The target was a helix-turn-helix type 11 domain-containing protein from Ligilactobacillus.

Target sequence: MTINGIPTTDKHIIAIYNLLLNATLEKPIRTSFLKAATGLNERTIRDRINRLVFDYGIPAGTTRTQNAGYFIAKTEEELKAIYLPILAQGKEELRRVSKLKENFTNWNKEEQ

Starting antibody Fv, numbered sequentially along each chain: VH: QVQLVQSGAEVKKPGASVKVSCKAFGYTFHLQFMHWVRQAPGQGLEWVGWIYTEDPVTRYAQKFQGRVTMTRDTSISTAYMELSRLRSDDTAVYYCARQVLKGDLFALDYWGQGTMVTVSS VL: DIQMTQSPSSVSASVGDRVTIACQASQSIKSDVNWYQQRPGKAPQLLIYKASSLHSGVPSRFSGSGSGTDFTLTINSLQPEDFATYYCQQDLNYPNTFGGGTKLEIK

Co-folded model of the target and the binder:
């Protein structure tokens, strides 16, 4: 099985990825739904989302402005909603922002 | 080629304010950080803060908090630093410097020529 | 705030010499140190980022090493244009503090 052309055997990452494919800023997949659908705790879900970003090139994330929920950024507005709140938090967040911006460009390239 | 061009030297009295400009050329201005760093005569470099030009988002060193304001005008690719309630120990050359978000490069890769601000009574 | 201590504050050397400049952080900064060169009357220029990565266009006679708290900049075979002041900077935490500088002078 592949995610963004990269092989994986992690059934939890595959499940989370498939649930996120149609999620948006307006209709995110809530953490509670991800927990119910996968049987994972919140920390493990965050770890899998982080791996989607760093290992699979997926511009996935969440916001702080509403009920927690995850989505894949398809527009500049969606990308900014993920990264602007975390820009000033520290070096690890800057590294994540750099990766998210790279992923966003590559993931959405085919729409052009 | 990346180039940062700053406004000219300023002479101010204690208690006044100064606003220094930094015009950017040769890159996408609104997707990057602009830092401000100062250097008092004969002294080392001191970090003042940064602005991320998209929202914007700012971060200031604690010693300048409440006296410094960083802004930008994306239509002319220009960043600004305003320092208020000036004192004689604010006399320094003020530099703007760019930071990109690219891989492991978080350093200040291009600098403006500097703006001398002299505060004298 | 993280303190960055440079040594020596100045060094005299001849063209062709090898020079090592040290920078010590008051707490671990992993590899998050940058090195800048400032020629008299000029703005600083980036030499090295993330301890050991050479910035584009910087001659290979410059190298950096270290991790944790102890870092060095080495210049092999000094050239006339290398006589300048050198600064280290940490960018792990805000404020992104600089070292006090090392002035490299011709002997």
């Amino acid at each position: 099985m592949t995610i963004n052309g990269i092989p994986t055997t992690d059934k939890h990452i595959i499940a989370i990825y498939n649930l996120l494919l149609n999620a948006t800023l307006e209709k995110p997949i809530r953490t509670s739904f991800l927990k119910a659908a996968t049987g994972l705790n919140e920390r493990t879900i965050r770890d899998r989302i982080n791996r989607l970003v760093f290992d699979y090139g997926i511009p996935a994330g969440t916001t702080r402005t509403q009920n927690a929920g995850y989505f894949i950024a398809k527009t500049e507005e969606e990308l900014k909603a993920i990264y602007l709140p975390i820009l000033a938090q520290g070096k690890e967040e800057l590294r994540r922002v750099s990766k998210l911006k790279e992923n966003f460009t590559n993931w959405n390239k085919e729409e052009q | 080629q990346v180039q940062l061009v700053q406004s000219g030297a300023e002479v101010k009295k204690p208690g006044a304010s100064v606003k220094v400009s930094c015009k950017a050329f040769g890159y996408t201005f609104h997707l990057q950080f602009m830092h401000w760093v100062r250097q008092a005569p004969g002294q080392g470099l001191e970090w003042v803060g940064w602005i991320y030009t998209e929202d914007p988002v700012t971060r200031y060193a604690q010693k300048f908090q409440g006296r410094v304001t960083m802004t930008r005008d994306t239509s002319i690719s220009t960043a600004y630093m305003e320092l208020s309630r000036l004192r004689s120990d604010d006399t320094a050359v003020y530099y703007c410097a760019r930071q990109v978000l690219k891989g492991d490069l978080f350093a200040l890769d291009y600098w403006g020529q500097g703006t001398m601000v002299t505060v004298s009574s | 705030d993280i303190q960055m201590t440079q040594s020596p504050s100045s060094v005299s050397a001849s063209v062709g010499d090898r020079v090592t400049i040290a920078c010590q952080a008051s707490q671990s900064i992993k590899s998050d140190v940058n090195w800048y060169q400032q020629r008299p009357g000029k703005a600083p220029q980036l030499l090295i980022y993330k301890a050991s990565s050479l910035h584009s266009g910087v001659p290979s006679r410059f190298s950096g090493s270290g991790s944790g708290t102890d870092f060095t900049l080495t210049i092999n075979s000094l050239q006339p244009e290398d006589f300048a002041t050198y600064y280290c900077q940490q960018d792990l935490n805000y404020p992104n503090t600089f070292g006090g500088g090392t002035k490299l002078e011709i002997k």

All the structures described here were modeled, and every effect on binding drawn from them is a prediction rather than a measurement.

The first trial changed heavy-chain valine 57 to phenylalanine, heavy-chain leucine 101 to aspartate and light-chain lysine 50 to methionine. The combination was predicted to be deleterious. Neither the variant nor the starting antibody could be placed reliably on the target, so no contact explained the result. The starting antibody remained the parent, the best design so far and the basis for the next trial.

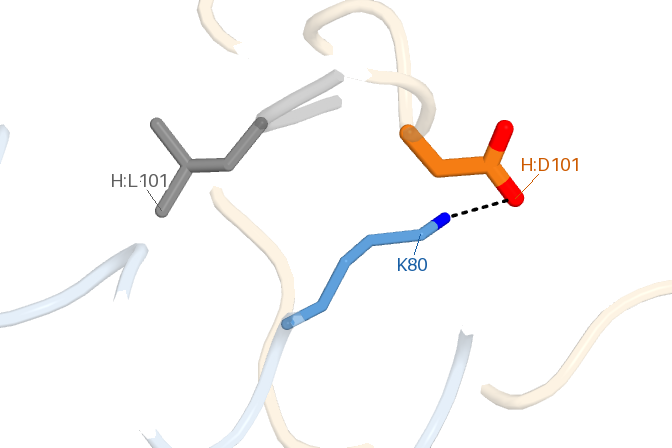
Heavy-chain leucine 101 to aspartate near target Lys80, with the parent overlaid on the variant's pose, the old side chain in gray, the new in orange and the target in blue. Here and below, any dashes link polar atoms that lie close in one sampled model; the text counts only contacts that most of the models share.

Light-chain tyrosine 94 to aspartate was tried next and was also disfavored by the calculation. An aromatic ring gave way to a small acid, but with the binding geometry still uncertain, the cost could not be traced to any target residue.

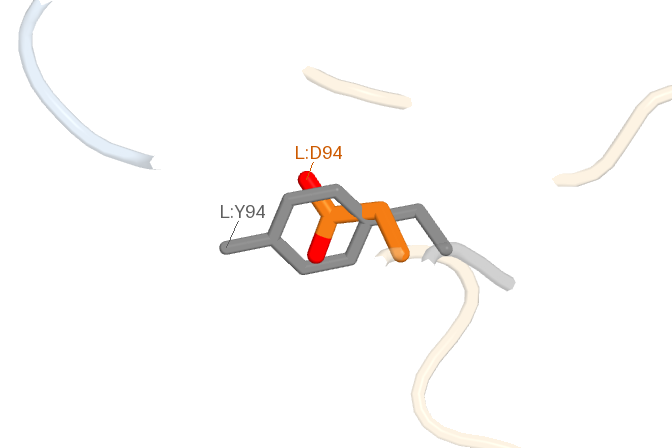
Light-chain tyrosine 94 to aspartate, with the parent overlaid on the variant's pose and no target residue near enough to draw.

Changing heavy-chain glutamate 54 to aspartate was predicted to be neutral. The side chain kept its charge and lost one methylene group, and the complex remained poorly defined. Glutamate was retained.

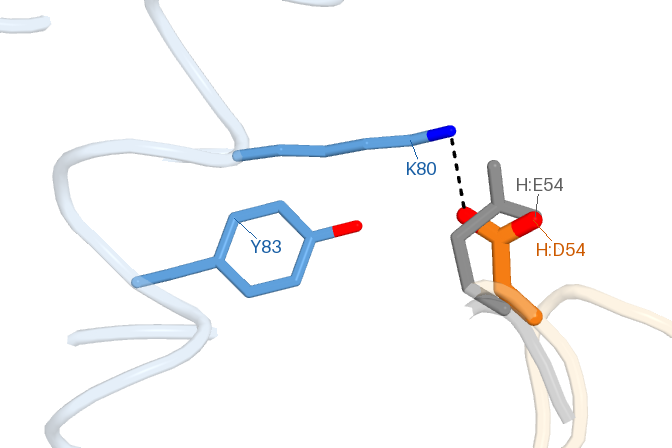
Heavy-chain glutamate 54 to aspartate, shown with target Lys80 and Tyr83.

The fourth trial changed heavy-chain histidine 30 to alanine, in CDR-H1. The calculation favored it, and the variant became the parent. The antibody now had a well-defined position on the target, although Ala30 itself made no lasting contact. Removing the imidazole may have helped the loop settle, an indirect effect that the contacts could not confirm.

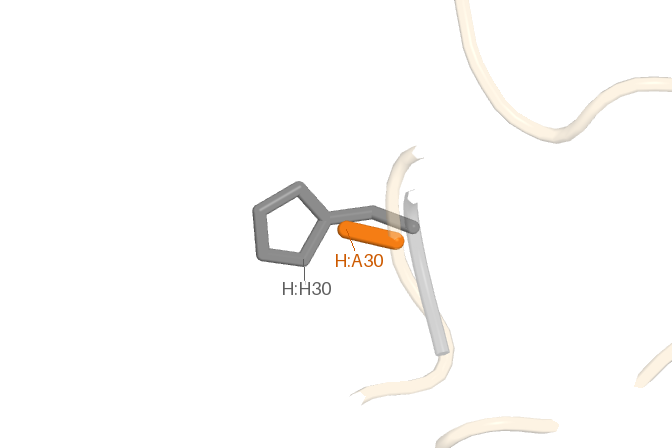
Heavy-chain histidine 30 to alanine, with no target residue near enough to draw.

In CDR-L3, light-chain leucine 92 to histidine was predicted to be neutral. Leucine had rested against target Lys91, which histidine only grazed, while light-chain Tyr94 gained a contact with target Ala88. The loss and the gain may have offset each other, and the parent was kept.

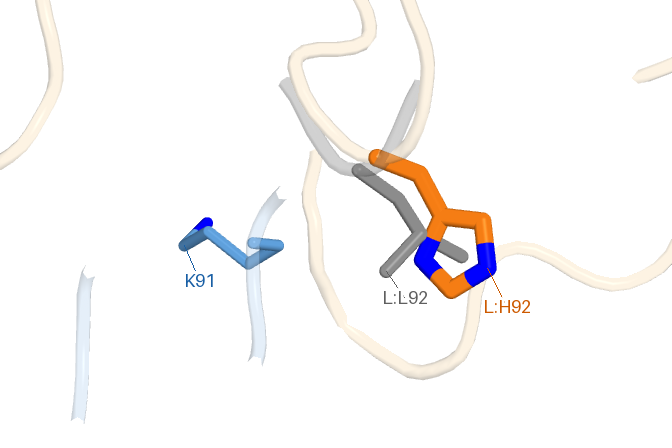
Light-chain leucine 92 to histidine, beside target Lys91.

Heavy-chain tyrosine 52 to histidine, in CDR-H2, was strongly disfavored by the calculation. The tyrosine had hydrogen-bonded to target Tyr83 and Lys101 and packed against target Tyr83, Leu84 and Leu87. With histidine, the antibody no longer had a dependable pose. The smaller, more polar ring probably could neither cover this nonpolar stretch of helix nor match the reach of the phenolic hydroxyl. Tyrosine stayed.

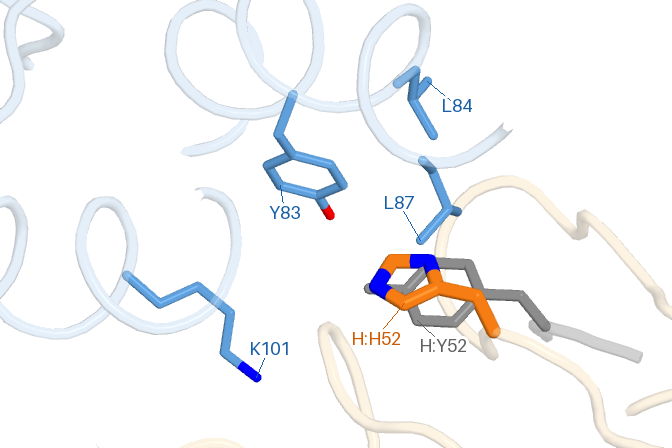
Heavy-chain tyrosine 52 to histidine, among target Tyr83, Leu84, Leu87 and Lys101.

The seventh trial changed heavy-chain phenylalanine 29 to lysine, which was predicted to be beneficial and was carried forward. Neither residue made persistent contact with the target from this CDR-H1 position, but the interface shifted elsewhere. Heavy-chain Leu31 came to lie against target Lys101, and heavy-chain Glu54 formed a salt bridge with that lysine while also approaching the like-charged target Glu76. Target Ser98 lost a backbone hydrogen bond with heavy-chain Gly103 and its packing with heavy-chain Phe106. The benefit plausibly came from repositioned loops, with the gains at target Lys101 outweighing the costs.

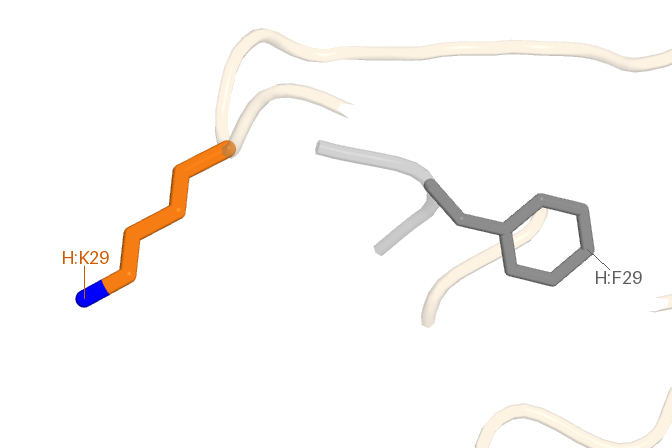
Heavy-chain phenylalanine 29 to lysine, with the parent overlaid on the variant's pose and no target residue near enough to draw.

For light-chain lysine 50 to leucine, in CDR-L2, the predicted effect was neutral. The lysine had sat close to target Arg95, another positive charge, whereas leucine made no regular contact; heavy-chain Leu31 also picked up target Val97. Removing the apparent repulsion brought no clear advantage, perhaps because flexible charged side chains can avoid each other in solvent. The change was not adopted.

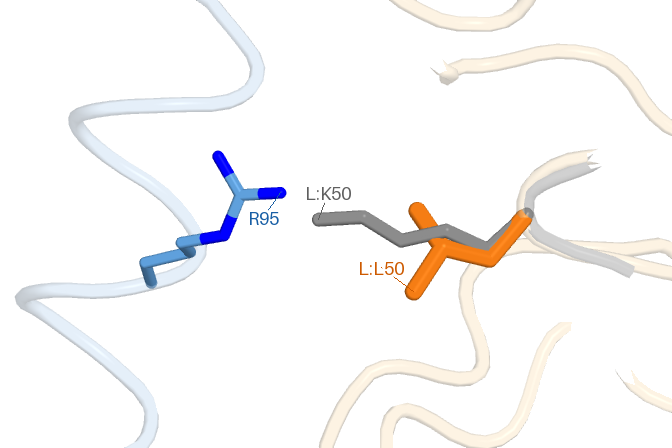
Light-chain lysine 50 to leucine, shown with target Arg95.

In the same loop, light-chain histidine 55 to phenylalanine was neither favored nor disfavored. Neither ring engaged the target consistently, which suggested that the position had little part in recognition. The parent stood.

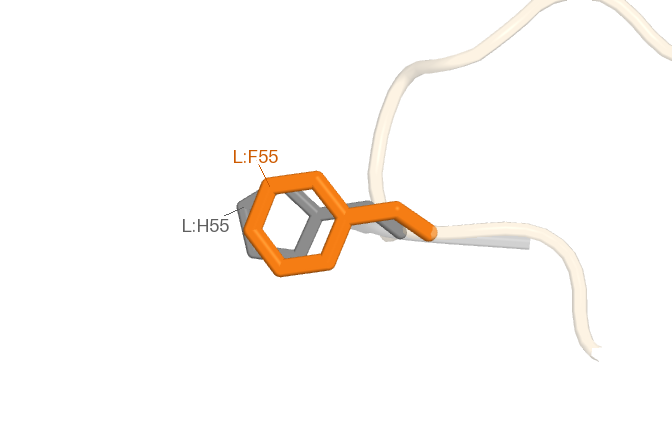
Light-chain histidine 55 to phenylalanine, with no target residue near enough to draw.

The tenth trial, heavy-chain arginine 59 to methionine in CDR-H2, was predicted to be neutral. Arginine had donated a hydrogen bond to the backbone of target Ala88. Methionine packed against that alanine instead, and heavy-chain Leu31 gained contact with target Val97. Polar and nonpolar contacts appeared roughly interchangeable here, and the parent was unchanged.

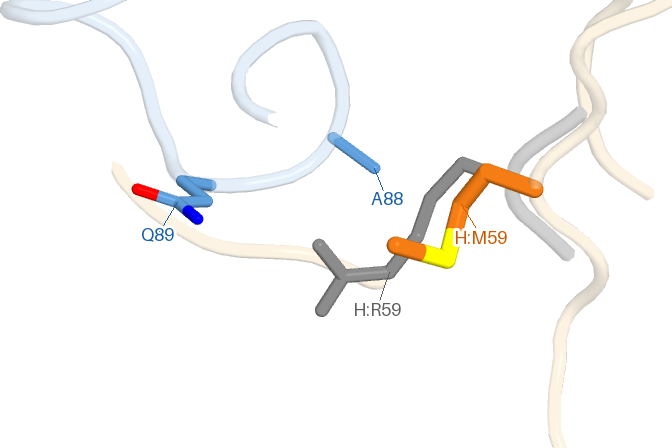
Heavy-chain arginine 59 to methionine, beside target Ala88 and Gln89.

Changing heavy-chain aspartate 55 to glycine was predicted to be deleterious. This CDR-H2 aspartate had formed a salt bridge with target Lys80 and lain against both that lysine and target Leu84. Glycine kept none of these contacts. Neighboring heavy-chain Glu54 also lost its salt bridge to target Lys101, although it escaped the like charge of target Glu76, and heavy-chain Leu31 reached target Val97. The lost charge pairing probably dominated, perhaps compounded by a more flexible loop. Aspartate was retained.

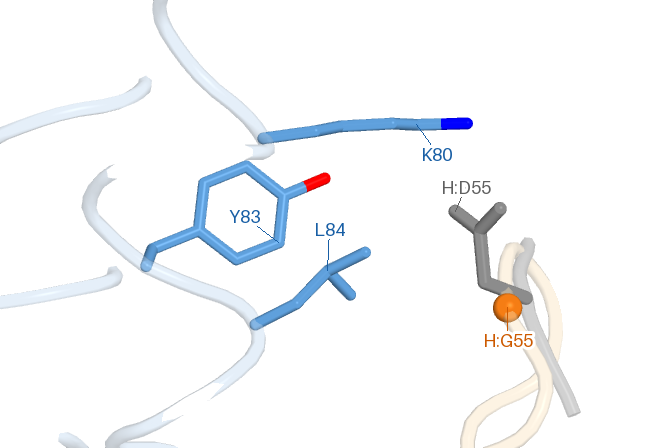
Heavy-chain aspartate 55 to glycine, shown with target Lys80, Tyr83 and Leu84.

Light-chain leucine 92 to alanine came out neutral in the calculation and was not kept. In this parent the leucine only brushed target Lys91, and alanine did the same. Together with the earlier histidine, the result suggested a peripheral position that was fairly indifferent to side-chain size.

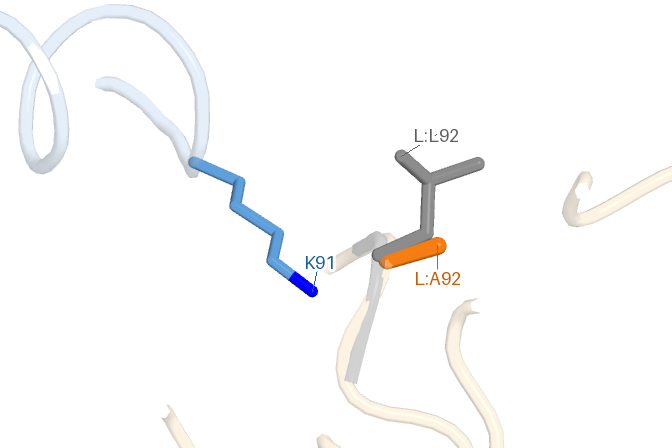
Light-chain leucine 92 to alanine, beside target Lys91.

The thirteenth trial combined heavy-chain threonine 58 to serine, heavy-chain phenylalanine 106 to leucine and light-chain aspartate 91 to serine. It was predicted to be strongly deleterious and was set aside. In the parent, heavy-chain Phe106 in CDR-H3 had packed against target Lys91, Leu94 and Arg95, and light-chain Asp91 had formed a salt bridge with target Lys91. Heavy-chain Thr58 had merely skimmed target Ala88. The variant could not be placed with confidence. Removing both a ring and an acid from around one target lysine was a likely cause, though the individual effects were not separated.

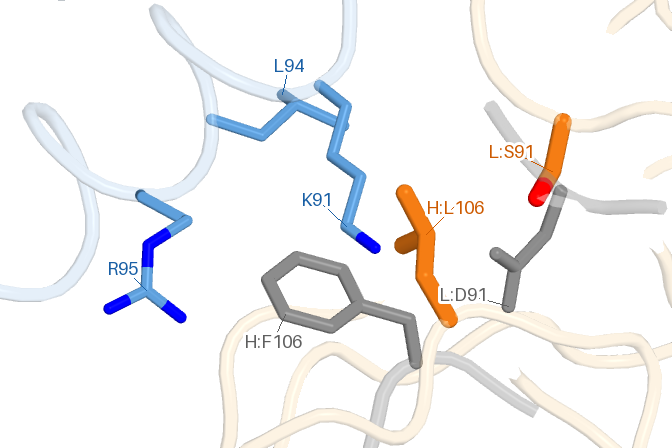
Heavy-chain phenylalanine 106 to leucine and light-chain aspartate 91 to serine, with target Lys91, Leu94 and Arg95.

When heavy-chain valine 57 was changed to lysine, the calculation strongly disfavored the result. The CDR-H2 valine had packed against target Leu87, and with lysine no reliable binding geometry emerged. A long, charged side chain was presumably ill suited to this nonpolar surface, where it would shed water without gaining a partner. Valine stayed.

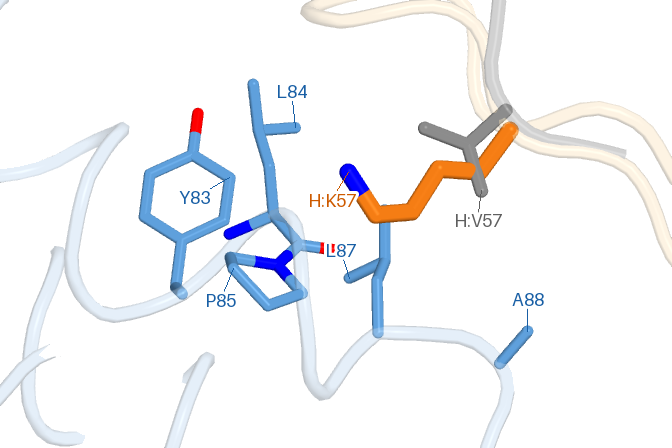
Heavy-chain valine 57 to lysine, with the variant overlaid on the parent's pose near target Tyr83, Leu84, Pro85, Leu87 and Ala88.

Heavy-chain phenylalanine 33 to leucine, in CDR-H1, was predicted to be beneficial and gave a new parent. Phenylalanine had touched both Leu87 and Leu94 of the target, whereas leucine kept only Leu94. The contacts alone therefore did not explain the gain. A smaller aliphatic side chain may have fitted more easily against the helix while keeping the site nonpolar.

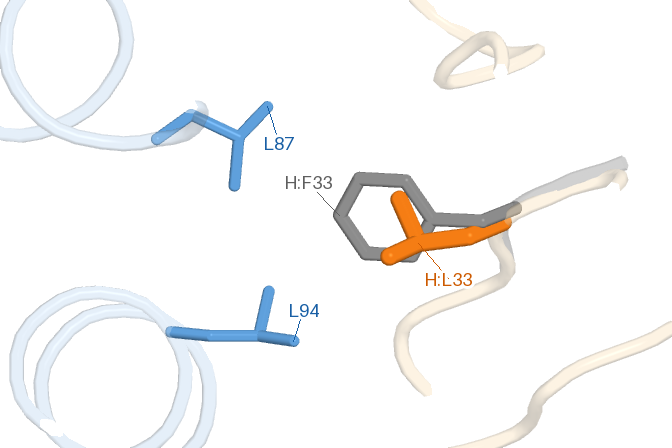
Heavy-chain phenylalanine 33 to leucine, shown with target Leu87 and Leu94.

The next trial changed heavy-chain phenylalanine 106 to glutamine, and the predicted effect was strongly deleterious. The ring had spanned target Lys91, Leu94 and Arg95, but glutamine held on to the lysine alone. Lysine and arginine have hydrocarbon stems beneath their charged tips, and with the leucine these probably formed a surface better matched by a broad ring than by a polar amide. Phenylalanine was retained.

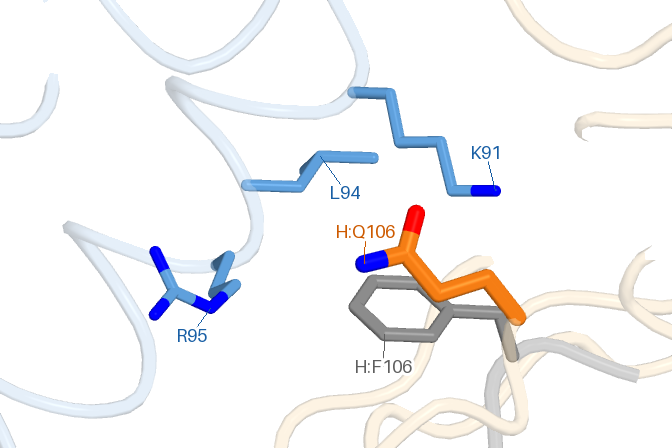
Heavy-chain phenylalanine 106 to glutamine, among target Lys91, Leu94 and Arg95.

Heavy-chain leucine 31 to valine was then tried together with light-chain aspartate 32 to tryptophan and light-chain aspartate 91 to tryptophan. The set was strongly disfavored by the calculation, leaving the parent in place. Heavy-chain Leu31 had lain across target Leu94, Val97, Ser98 and Lys101, and both aspartates had formed salt bridges with target Lys91. The variant had no well-defined pose. Bulky indoles could have crowded that lysine while leaving its charge unpaired, and valine may have been too short, but no single change could be held responsible.

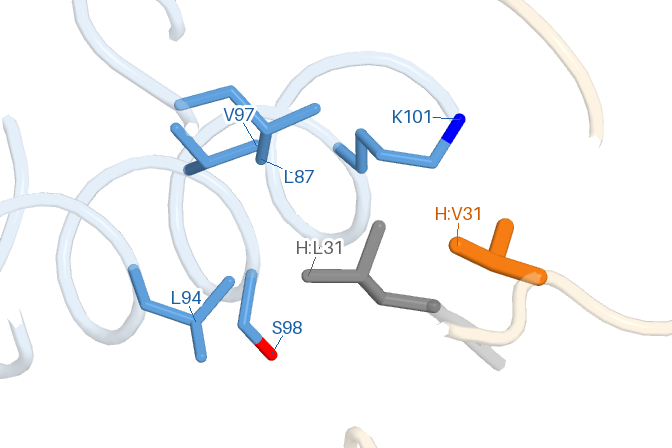
Heavy-chain leucine 31 to valine, with the variant overlaid on the parent's pose near target Leu87, Leu94, Val97, Ser98 and Lys101.

The eighteenth trial made three heavy-chain changes: threonine 58 to tryptophan, arginine 59 to valine and leucine 101 to isoleucine. Together they were predicted to be beneficial, and all were kept. Trp58, like the threonine, only grazed target Ala88, while Val59 packed against it in place of arginine's hydrogen bond to its backbone. In CDR-H3, Ile101 preserved the packing against target Leu94 and Ser98 and added a backbone hydrogen bond to that serine. Heavy-chain Leu31 also extended its contacts to target Leu87. The β-branched residues may have seated the loops more closely on the helix, but the credit belonged to the combination.

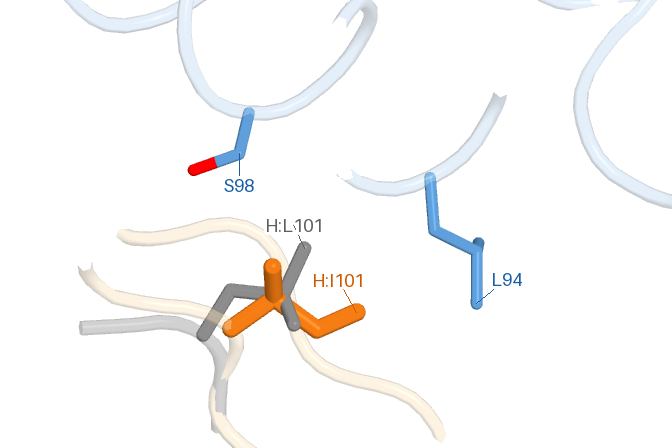
Heavy-chain leucine 101 to isoleucine, beside target Leu94 and Ser98.

This variant was the best overall, strongly favored by the calculation over the starting antibody and modeled with a confident interface. It carried heavy-chain Lys29, Ala30, Leu33, Trp58, Val59 and Ile101, with the light chain unchanged.

Final sequence: VH: QVQLVQSGAEVKKPGASVKVSCKAFGYTKALQLMHWVRQAPGQGLEWVGWIYTEDPVWVYAQKFQGRVTMTRDTSISTAYMELSRLRSDDTAVYYCARQVIKGDLFALDYWGQGTMVTVSS VL: DIQMTQSPSSVSASVGDRVTIACQASQSIKSDVNWYQQRPGKAPQLLIYKASSLHSGVPSRFSGSGSGTDFTLTINSLQPEDFATYYCQQDLNYPNTFGGGTKLEIK

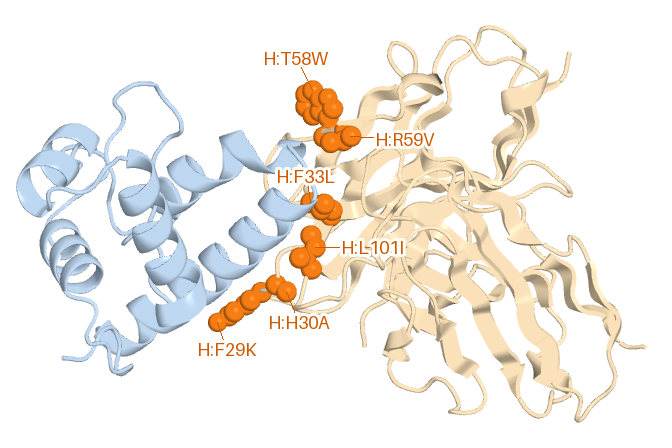
The whole final complex, with the target in pale blue, the antibody in pale orange and the side chains that differ from the start as orange spheres.

Against this target, the predictions favored a binder that covered the helical face from Lys80 to Lys101 with nonpolar side chains and met its positive charges with acids. Heavy-chain Trp50, Tyr52, Val57 and Val59 covered the region of target Leu84, Leu87 and Ala88, with the tyrosine also hydrogen-bonding to target Tyr83. Medium-sized aliphatic residues at heavy-chain positions 31, 33 and 101 gathered around target Leu94, and the ring of heavy-chain Phe106 lay against target Lys91 and Arg95. Heavy-chain Asp55, Asp104 and Glu54 paired with target Lys80, Arg95 and Lys101, respectively, while light-chain Asp32 and Asp91 shared target Lys91. Outside the contact surface, lysine and alanine were favored at heavy-chain positions 29 and 30.

The predictions argued against a smaller, more polar ring at heavy-chain position 52, a positive charge at 57, a polar amide at 106 and removal of the acidic side chain at 55. The light-chain acids around target Lys91 also appeared worth preserving, although they were changed only alongside other residues. Light-chain positions 50, 55 and 92 tolerated the changes tried but offered no predicted gain.